An acidic protein surface interrupted by exposed hydrophobic side chains poses a double problem: a binder must cover the nonpolar patches without stranding the nearby carboxylates, which give up water only at a cost. The site studied here, on a Barstar family protein from Paracoccus, was of this kind. All structures and binding effects below are model predictions, and experiments might show otherwise.

Target sequence: MTNSLVTIDGDAIPSWQAFHDTFSTKLGFPDFYGRNMDAWIDCMSSLGDADGGLTSVHLAPGEVLTIRVTDQKALQDRHPDIWAGLVDGAAFVNWRAIESGNRALIALAYHD

Starting minibinder, 72 residues: NPHYSKKFIRILVGKEEDADEITRVLQENGFDITPEFAPDGSLVARLNRKYTKEEIIEAQRLAYEKLNELRQ

The site comprised target Asp38, Ile41, Asp42, Phe92, Trp95, Arg96 and Ser100 in helices, with Asp31, Phe32, Gly34, Asn36, Asp49, Ala50, Asp51, Gly53 and Leu54 in loops. Each candidate was made by mutating the best binder so far, termed the baseline, and was compared with it.

## Candidate 1

This candidate had isoleucine in place of Tyr64, a residue of the binder's second helix that lay against target Phe32, Asp42 and Leu54 and hydrogen-bonded to Asp42. The predicted effect was to reduce binding relative to the baseline. No reliable pose emerged. Isoleucine offers neither a ring for the hydrophobic pair nor a hydroxyl for the carboxylate, and either loss could have mattered.

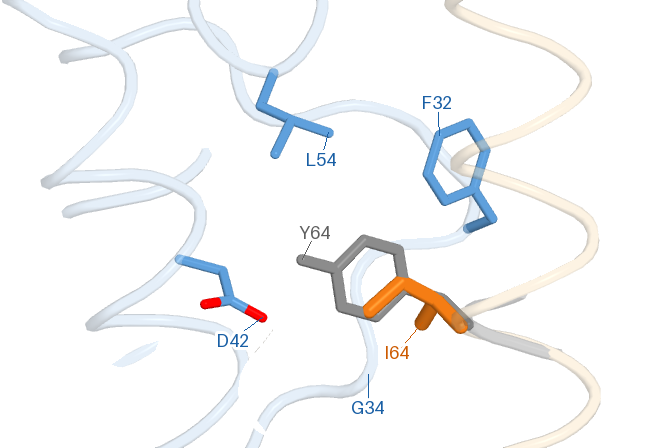
Isoleucine in place of Tyr64, overlaid on the earlier pose near target Phe32, Gly34, Asp42 and Leu54, with the old side chain gray, the new one orange and target residues blue. These views use one predicted model apiece and draw its polar contacts as dashes; only those that persist from model to model count as bonds in the text.

## Candidate 2

Three mutations were combined: leucine in place of Phe8, glutamate in place of Asp40 and proline in place of Lys50. Only Asp40, in a loop, had steadily engaged the target, touching Phe92 and forming a salt bridge with Arg96. Predicted affinity improved, and all three were carried forward. Glu40 gave up the salt bridge but lay against target Phe92 and Trp95, while Leu8 and Pro50 made no lasting contact. The extra methylene may have helped it reach the aromatic pair, although no mutation was tested separately.

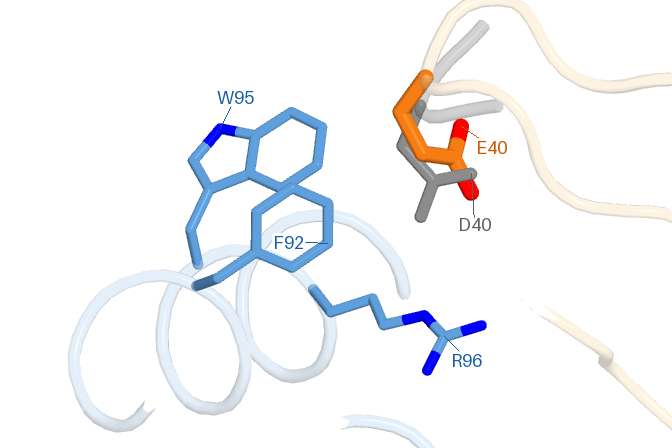
Glutamate in place of Asp40, with target Phe92, Trp95 and Arg96.

## Candidate 3

Valine was introduced in place of Asn68, which grazed target Phe32, Gly34 and Asn36 from the second helix. This binder was predicted to be a much weaker hit than the baseline, and it could not be placed with confidence. A small, neutral amide may have suited this loop edge better than a branched hydrocarbon unable to form side-chain hydrogen bonds.

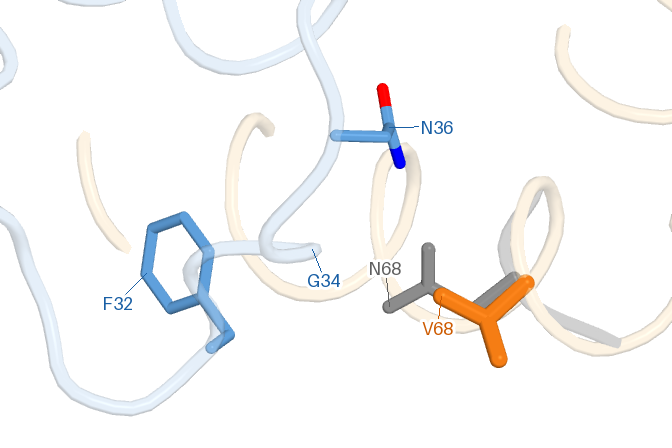
Valine in place of Asn68, overlaid on the earlier pose near target Phe32, Gly34 and Asn36.

## Candidate 4

Here threonine stood in place of Ile11, a first-strand residue in marginal contact with target Asp42 and Arg96. The computed call was that binding was sharply down. Thr11 kept the same faint contacts; elsewhere, binder Ile57 met target Phe32, and binder Arg71 lost its hydrogen bond to target Asn36. These small changes hardly explained the drop. Possibly the isoleucine had supported the binder's own fold.

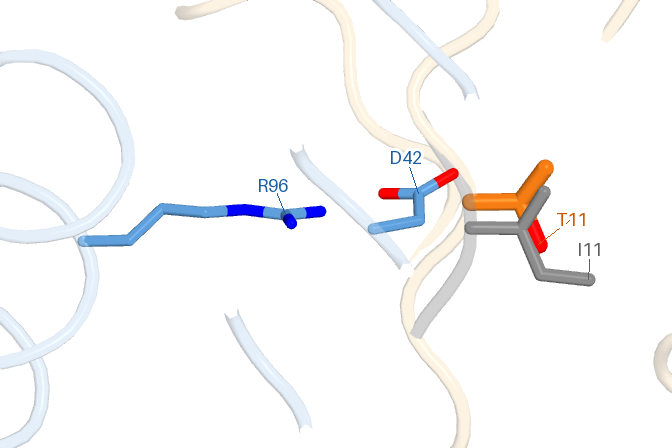
Threonine in place of Ile11, with target Asp42 and Arg96.

## Candidate 5

The mutation was isoleucine in place of Gln60, which rested on target Phe32 and Leu54 from the second helix. Its modelled effect was to reduce binding. Ile60 retained both partners, and again binder Ile57 reached target Phe32 while the bond from binder Arg71 to target Asn36 disappeared. Added hydrophobicity was therefore insufficient; the longer, more flexible glutamine may simply have fitted better.

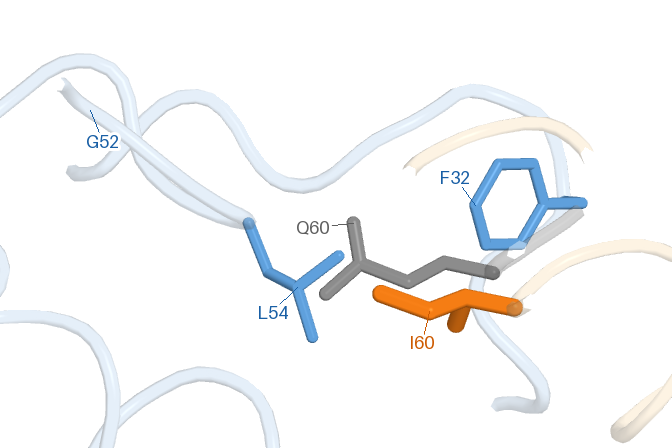
Isoleucine in place of Gln60, with target Phe32, Gly52 and Leu54.

## Candidate 6

Leucine was put in place of Asp18, in the first helix, which had no persistent contact with the target. For this variant, predicted affinity improved, and it became the baseline. Leu18 also stayed clear of the target, so contacts did not account for the gain. Leucine favors helices more than aspartate does, and removing a negative charge might also have eased the approach to an acidic partner.

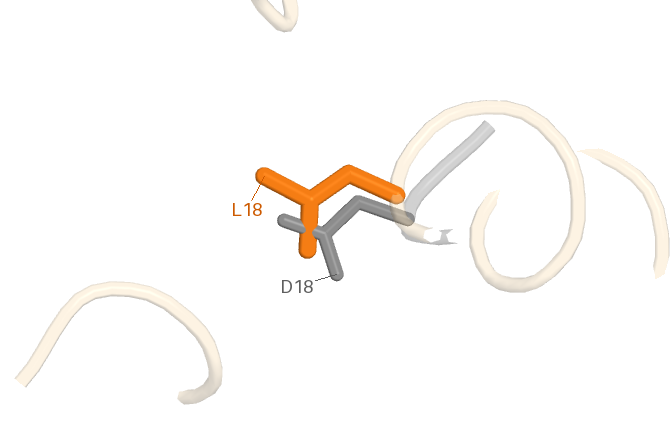
Leucine in place of Asp18, with no target residue near enough to be drawn.

## Candidate 7

This candidate carried proline in place of Arg10, phenylalanine in place of Tyr64 and glutamate in place of Arg71. Arg10 had lain against target Arg96 despite their like charges, Tyr64 had touched target Phe32 and Leu54 and bonded to Asp42, and Arg71 had formed a salt bridge with target Asp38. The binder was modelled as a far weaker hit than the baseline, without a dependable pose. Proline could have disrupted the first strand, phenylalanine lacked the bonding hydroxyl, and glutamate set acid against acid. Their contributions could not be separated.

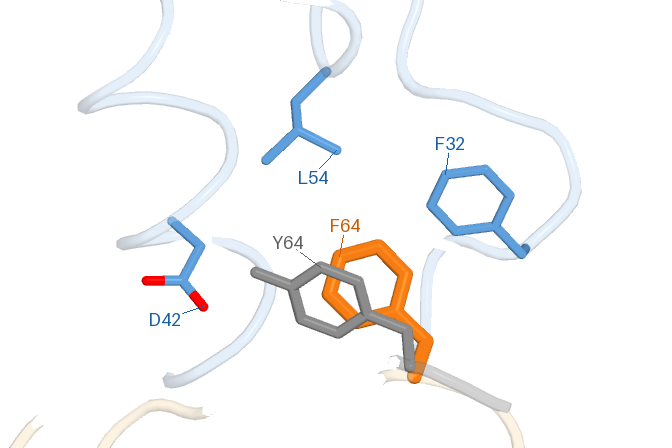
Phenylalanine in place of Tyr64, overlaid on the earlier pose near target Phe32, Asp42 and Leu54.

## Candidate 8

The mutations were histidine in place of Ser5, glutamine in place of Leu12 and glutamate in place of Lys53. Leu12, on the first strand, nestled against target Asp38, Ile41 and Phe92, with a backbone hydrogen bond to Asp42. Ser5 and Lys53 brushed target Asp51, and Lys53 also Gly52. By prediction, binding was steeply down. No trustworthy pose was found. A polar group in leucine's seat and a new acid near target Asp51 were both plausible causes.

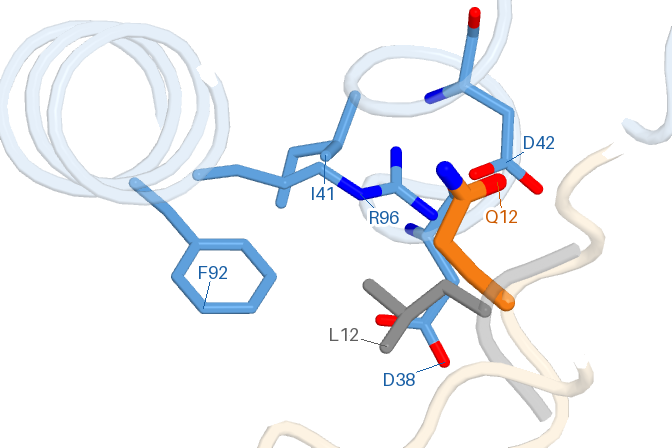
Glutamine in place of Leu12, overlaid on the earlier pose near target Asp38, Ile41, Asp42, Phe92 and Arg96.

## Candidate 9

Glutamate was tested in place of Asn68, the light contact with target Phe32, Gly34 and Asn36. What it did to computed binding was reduce it. Glu68 held no steady contact. Binder Ser5 gained hydrogen bonds to target Asp51, while binder Ser42 lost its bond to target Arg96. Together with the valine result, this suggested a preference for a compact, uncharged polar group at position 68.

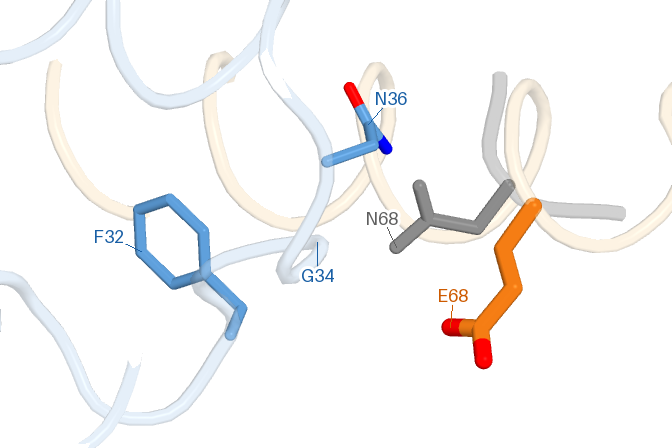
Glutamate in place of Asn68, with target Phe32, Gly34 and Asn36.

## Candidate 10

The sole mutation was histidine in place of Leu12, whose side chain met target Asp38, Ile41 and Phe92. Predicted affinity declined sharply, and the binding pose was left uncertain. The flat, polar imidazole was probably a poor substitute for an aliphatic group against Ile41 and Phe92.

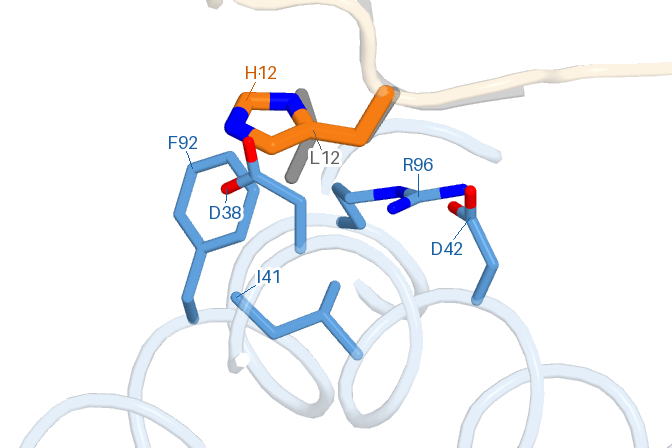
Histidine in place of Leu12, with target Asp38, Ile41, Asp42, Phe92 and Arg96.

## Candidate 11

This binder had asparagine in place of Arg10, phenylalanine in place of Leu12 and tyrosine in place of Arg71. The original residues had contacted, respectively, target Arg96, the patch around target Ile41 and Phe92, and target Asp38. It was predicted to be a much weaker hit than the baseline, and no convincing pose resulted. Phenylalanine may have been too bulky and tyrosine could not preserve the salt bridge to Asp38, but no single cause was isolated.

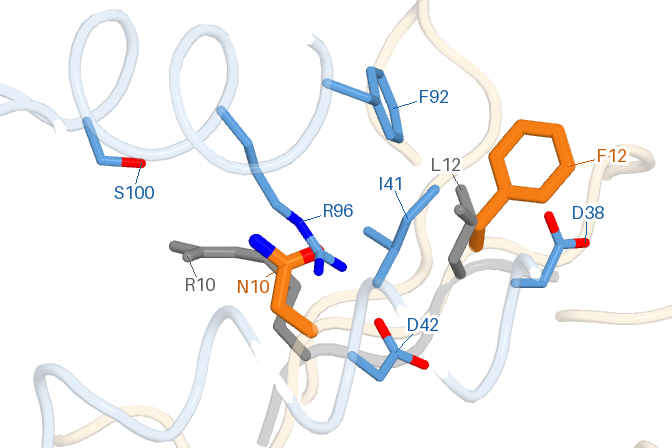
Phenylalanine in place of Leu12 and asparagine in place of Arg10, overlaid on the earlier pose near target Asp38, Ile41, Asp42, Phe92, Arg96 and Ser100.

## Candidate 12

Arginine was introduced in place of Glu58, a second-helix residue without stable target contact. The computed call was that binding was up, and the mutation joined the baseline. Arg58 did not engage the target itself, but binder Arg61, about one turn along, gained a salt bridge with target Asp31. Glu58 may previously have competed for Arg61, or the more positive binder may have better complemented the acidic surface.

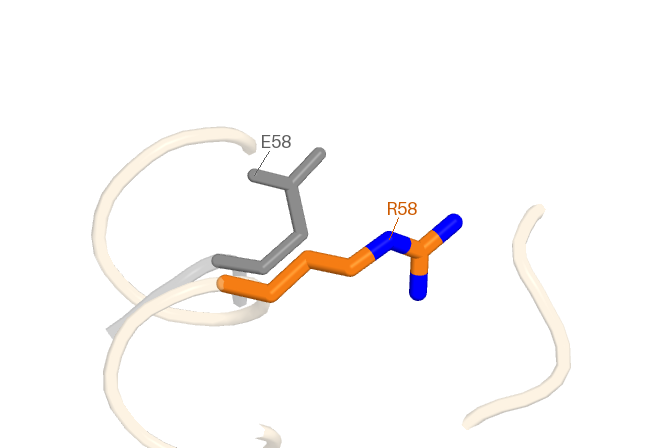
Arginine in place of Glu58, with no target residue within drawing range.

## Candidate 13

Aspartate in place of Tyr4 was combined with aspartate in place of Gln60 and lysine in place of Arg61. Tyr4 had skimmed target Asp51, Gln60 had covered target Phe32 and Leu54, and Arg61 had touched target Phe32 while pairing with Asp31. The predicted effect was to reduce binding greatly, leaving no credible pose. The added carboxylates were likely unwelcome near Asp51 and the hydrophobic pair, and lysine lacked arginine's flat guanidinium group. None could be blamed individually.

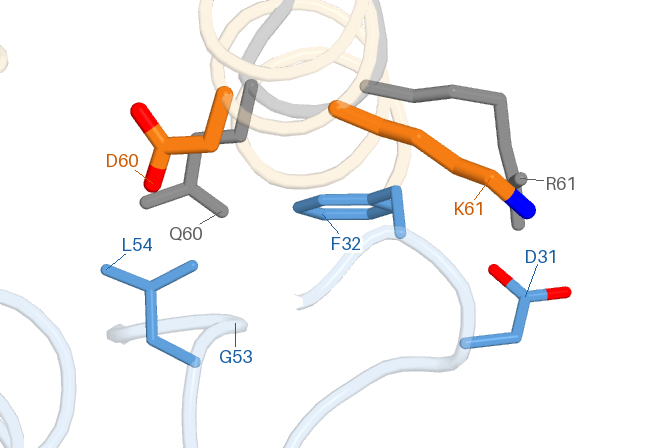
Aspartate in place of Gln60 and lysine in place of Arg61, overlaid on the earlier pose near target Asp31, Phe32, Gly53 and Leu54.

## Candidate 14

Asparagine was put in place of Ser5, a loop residue by then only glancing target Asp51. Modelled affinity held steady, and the baseline was retained. Asn5 made the same slight contact, as might be expected for an exchange of small polar residues at the rim.

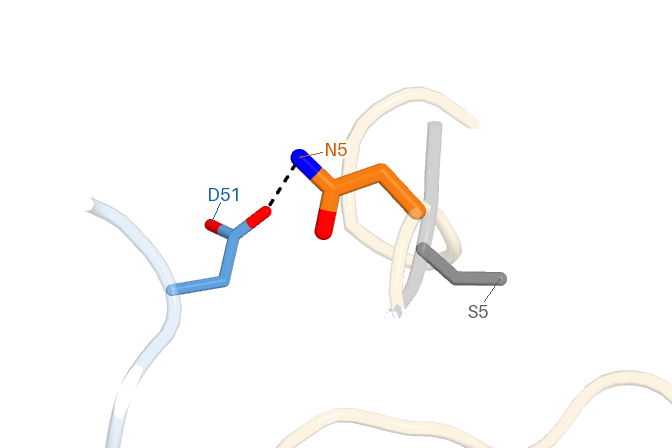
Asparagine in place of Ser5, with target Asp51.

## Candidate 15

This candidate had asparagine in place of Leu12, which sat against target Asp38, Ile41 and Phe92. It was computed to be a far weaker hit than the baseline. Asn12 kept the backbone bond to target Asp42 and both touched and hydrogen-bonded to Asp38, but no longer reached Ile41 or Phe92. Binder Arg71 also lost its bond to target Asn36. The new polar interaction apparently could not repay the lost hydrophobic contact.

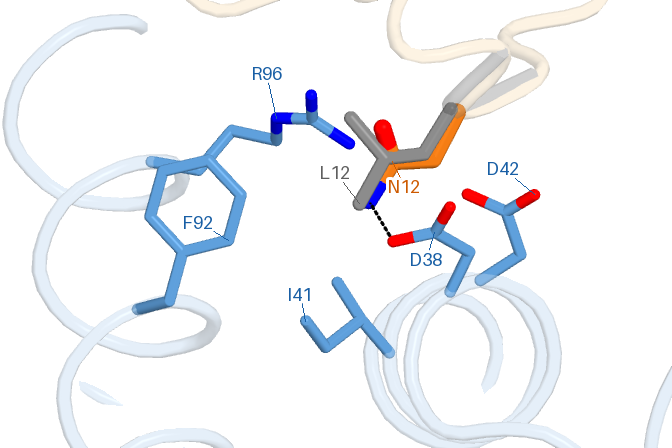
Asparagine in place of Leu12, with target Asp38, Ile41, Asp42, Phe92 and Arg96.

## Candidate 16

Histidine in place of Leu12 was accompanied by glutamate in place of Lys53 and asparagine in place of Arg61. Leu12 had occupied the patch at target Ile41 and Phe92, Lys53 had grazed target Ala50 and Asp51, and Arg61 had engaged target Asp31 and Phe32. In the prediction, binding was markedly down, with no well-defined pose. His12 alone had caused a large decline in an earlier baseline, so any further cost of the other mutations could not be judged.

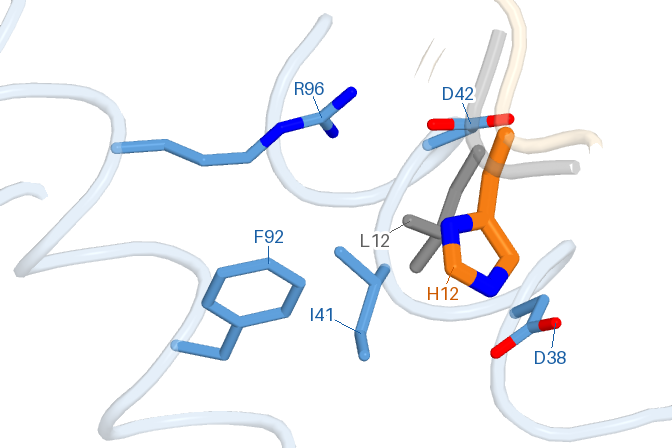
Histidine in place of Leu12, overlaid on the earlier pose near target Asp38, Ile41, Asp42, Phe92 and Arg96.

## Candidate 17

Isoleucine was tested in place of its isomer Leu12, the partner of target Asp38, Ile41, Asp42 and Phe92. The modelled effect was to reduce binding severely. The binder shifted on the target, leaving Ile12 in faint contact with target Leu108, and binder Ser42 lost its hydrogen bond to target Arg96. Since size and hydrophobicity were essentially conserved, the position of the side-chain branch seemed to matter.

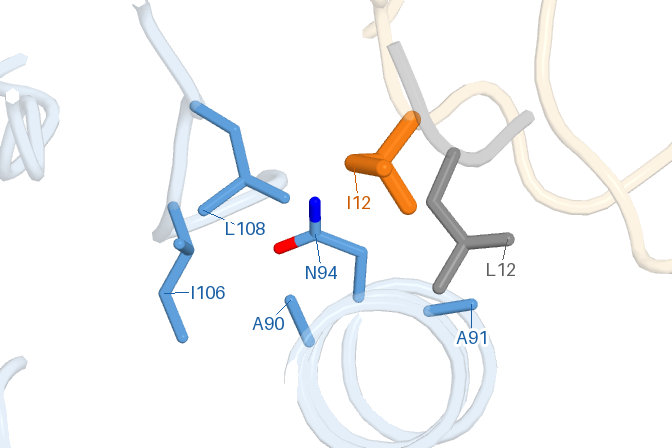
Isoleucine in place of Leu12, with the earlier binder overlaid on the new pose near target Ala90, Ala91, Asn94, Ile106 and Leu108.

## Candidate 18

The mutation was tryptophan in place of Tyr4, a loop residue that only skimmed target Asp51. For this variant, predicted affinity was essentially unchanged, and the baseline stood. Trp4 made no consistent contact, suggesting that the larger ring found nothing useful to cover.

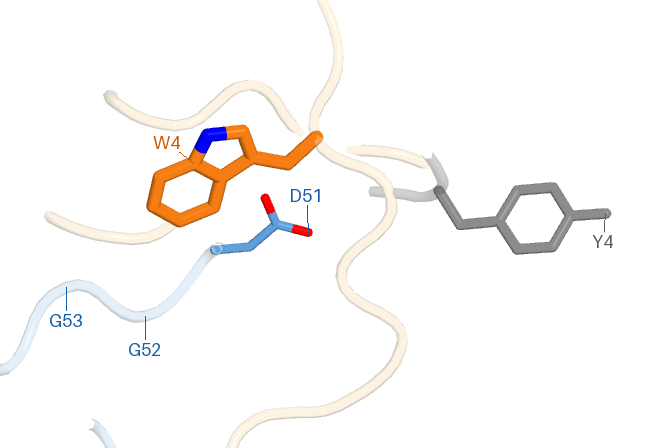
Tryptophan in place of Tyr4, with the earlier binder overlaid on the new pose near target Asp51, Gly52 and Gly53.

## Resulting design and site preferences

The best design was candidate 12, which differed from the start by Leu8, Leu18, Glu40, Pro50 and Arg58. It had a confidently modelled interface and was predicted to bind far better than the starting binder.

Final sequence: NPHYSKKLIRILVGKEELADEITRVLQENGFDITPEFAPEGSLVARLNRPYTKEEIIRAQRLAYEKLNELRQ

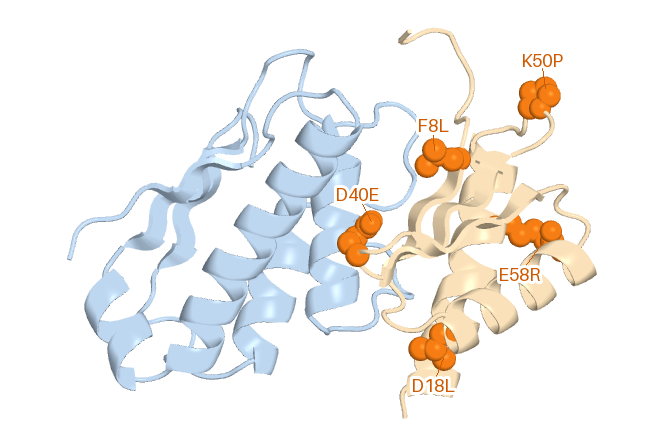
The whole final complex, with the target pale blue, the binder pale orange and side chains that differ from the start as orange spheres.

The predictions favored leucine specifically at binder position 12, against target Ile41 and Phe92, with its backbone bonded to Asp42. Histidine, asparagine and even isoleucine each fared far worse there. Along the second helix, they favored Gln60 and Tyr64 over target Phe32 and Leu54, with the tyrosine also bonding to Asp42. They also favored a small neutral amide at 68, which in the final model hydrogen-bonded to the backbone of target Phe32.

Around this core, binder Lys6, Arg61 and Arg71 paired with target Asp49, Asp31 and Asp38, respectively. Binder Glu40 lay on target Phe92 and Trp95, binder Ser42 bonded to target Arg96, and binder Arg10 lay against Arg96 while bonding to target Ser100. None of these was tested alone. Binder positions 4 and 5 tolerated conservative changes.

Overall, the predictions favored keeping the closely fitted core and its supporting Ile11, while removing acidic residues outside the interface, as at 18 and 58. They argued against polar or reshaped side chains at 12, β-branched ones at 60, 64 and 68, and new negative charge facing the target's acidic loops.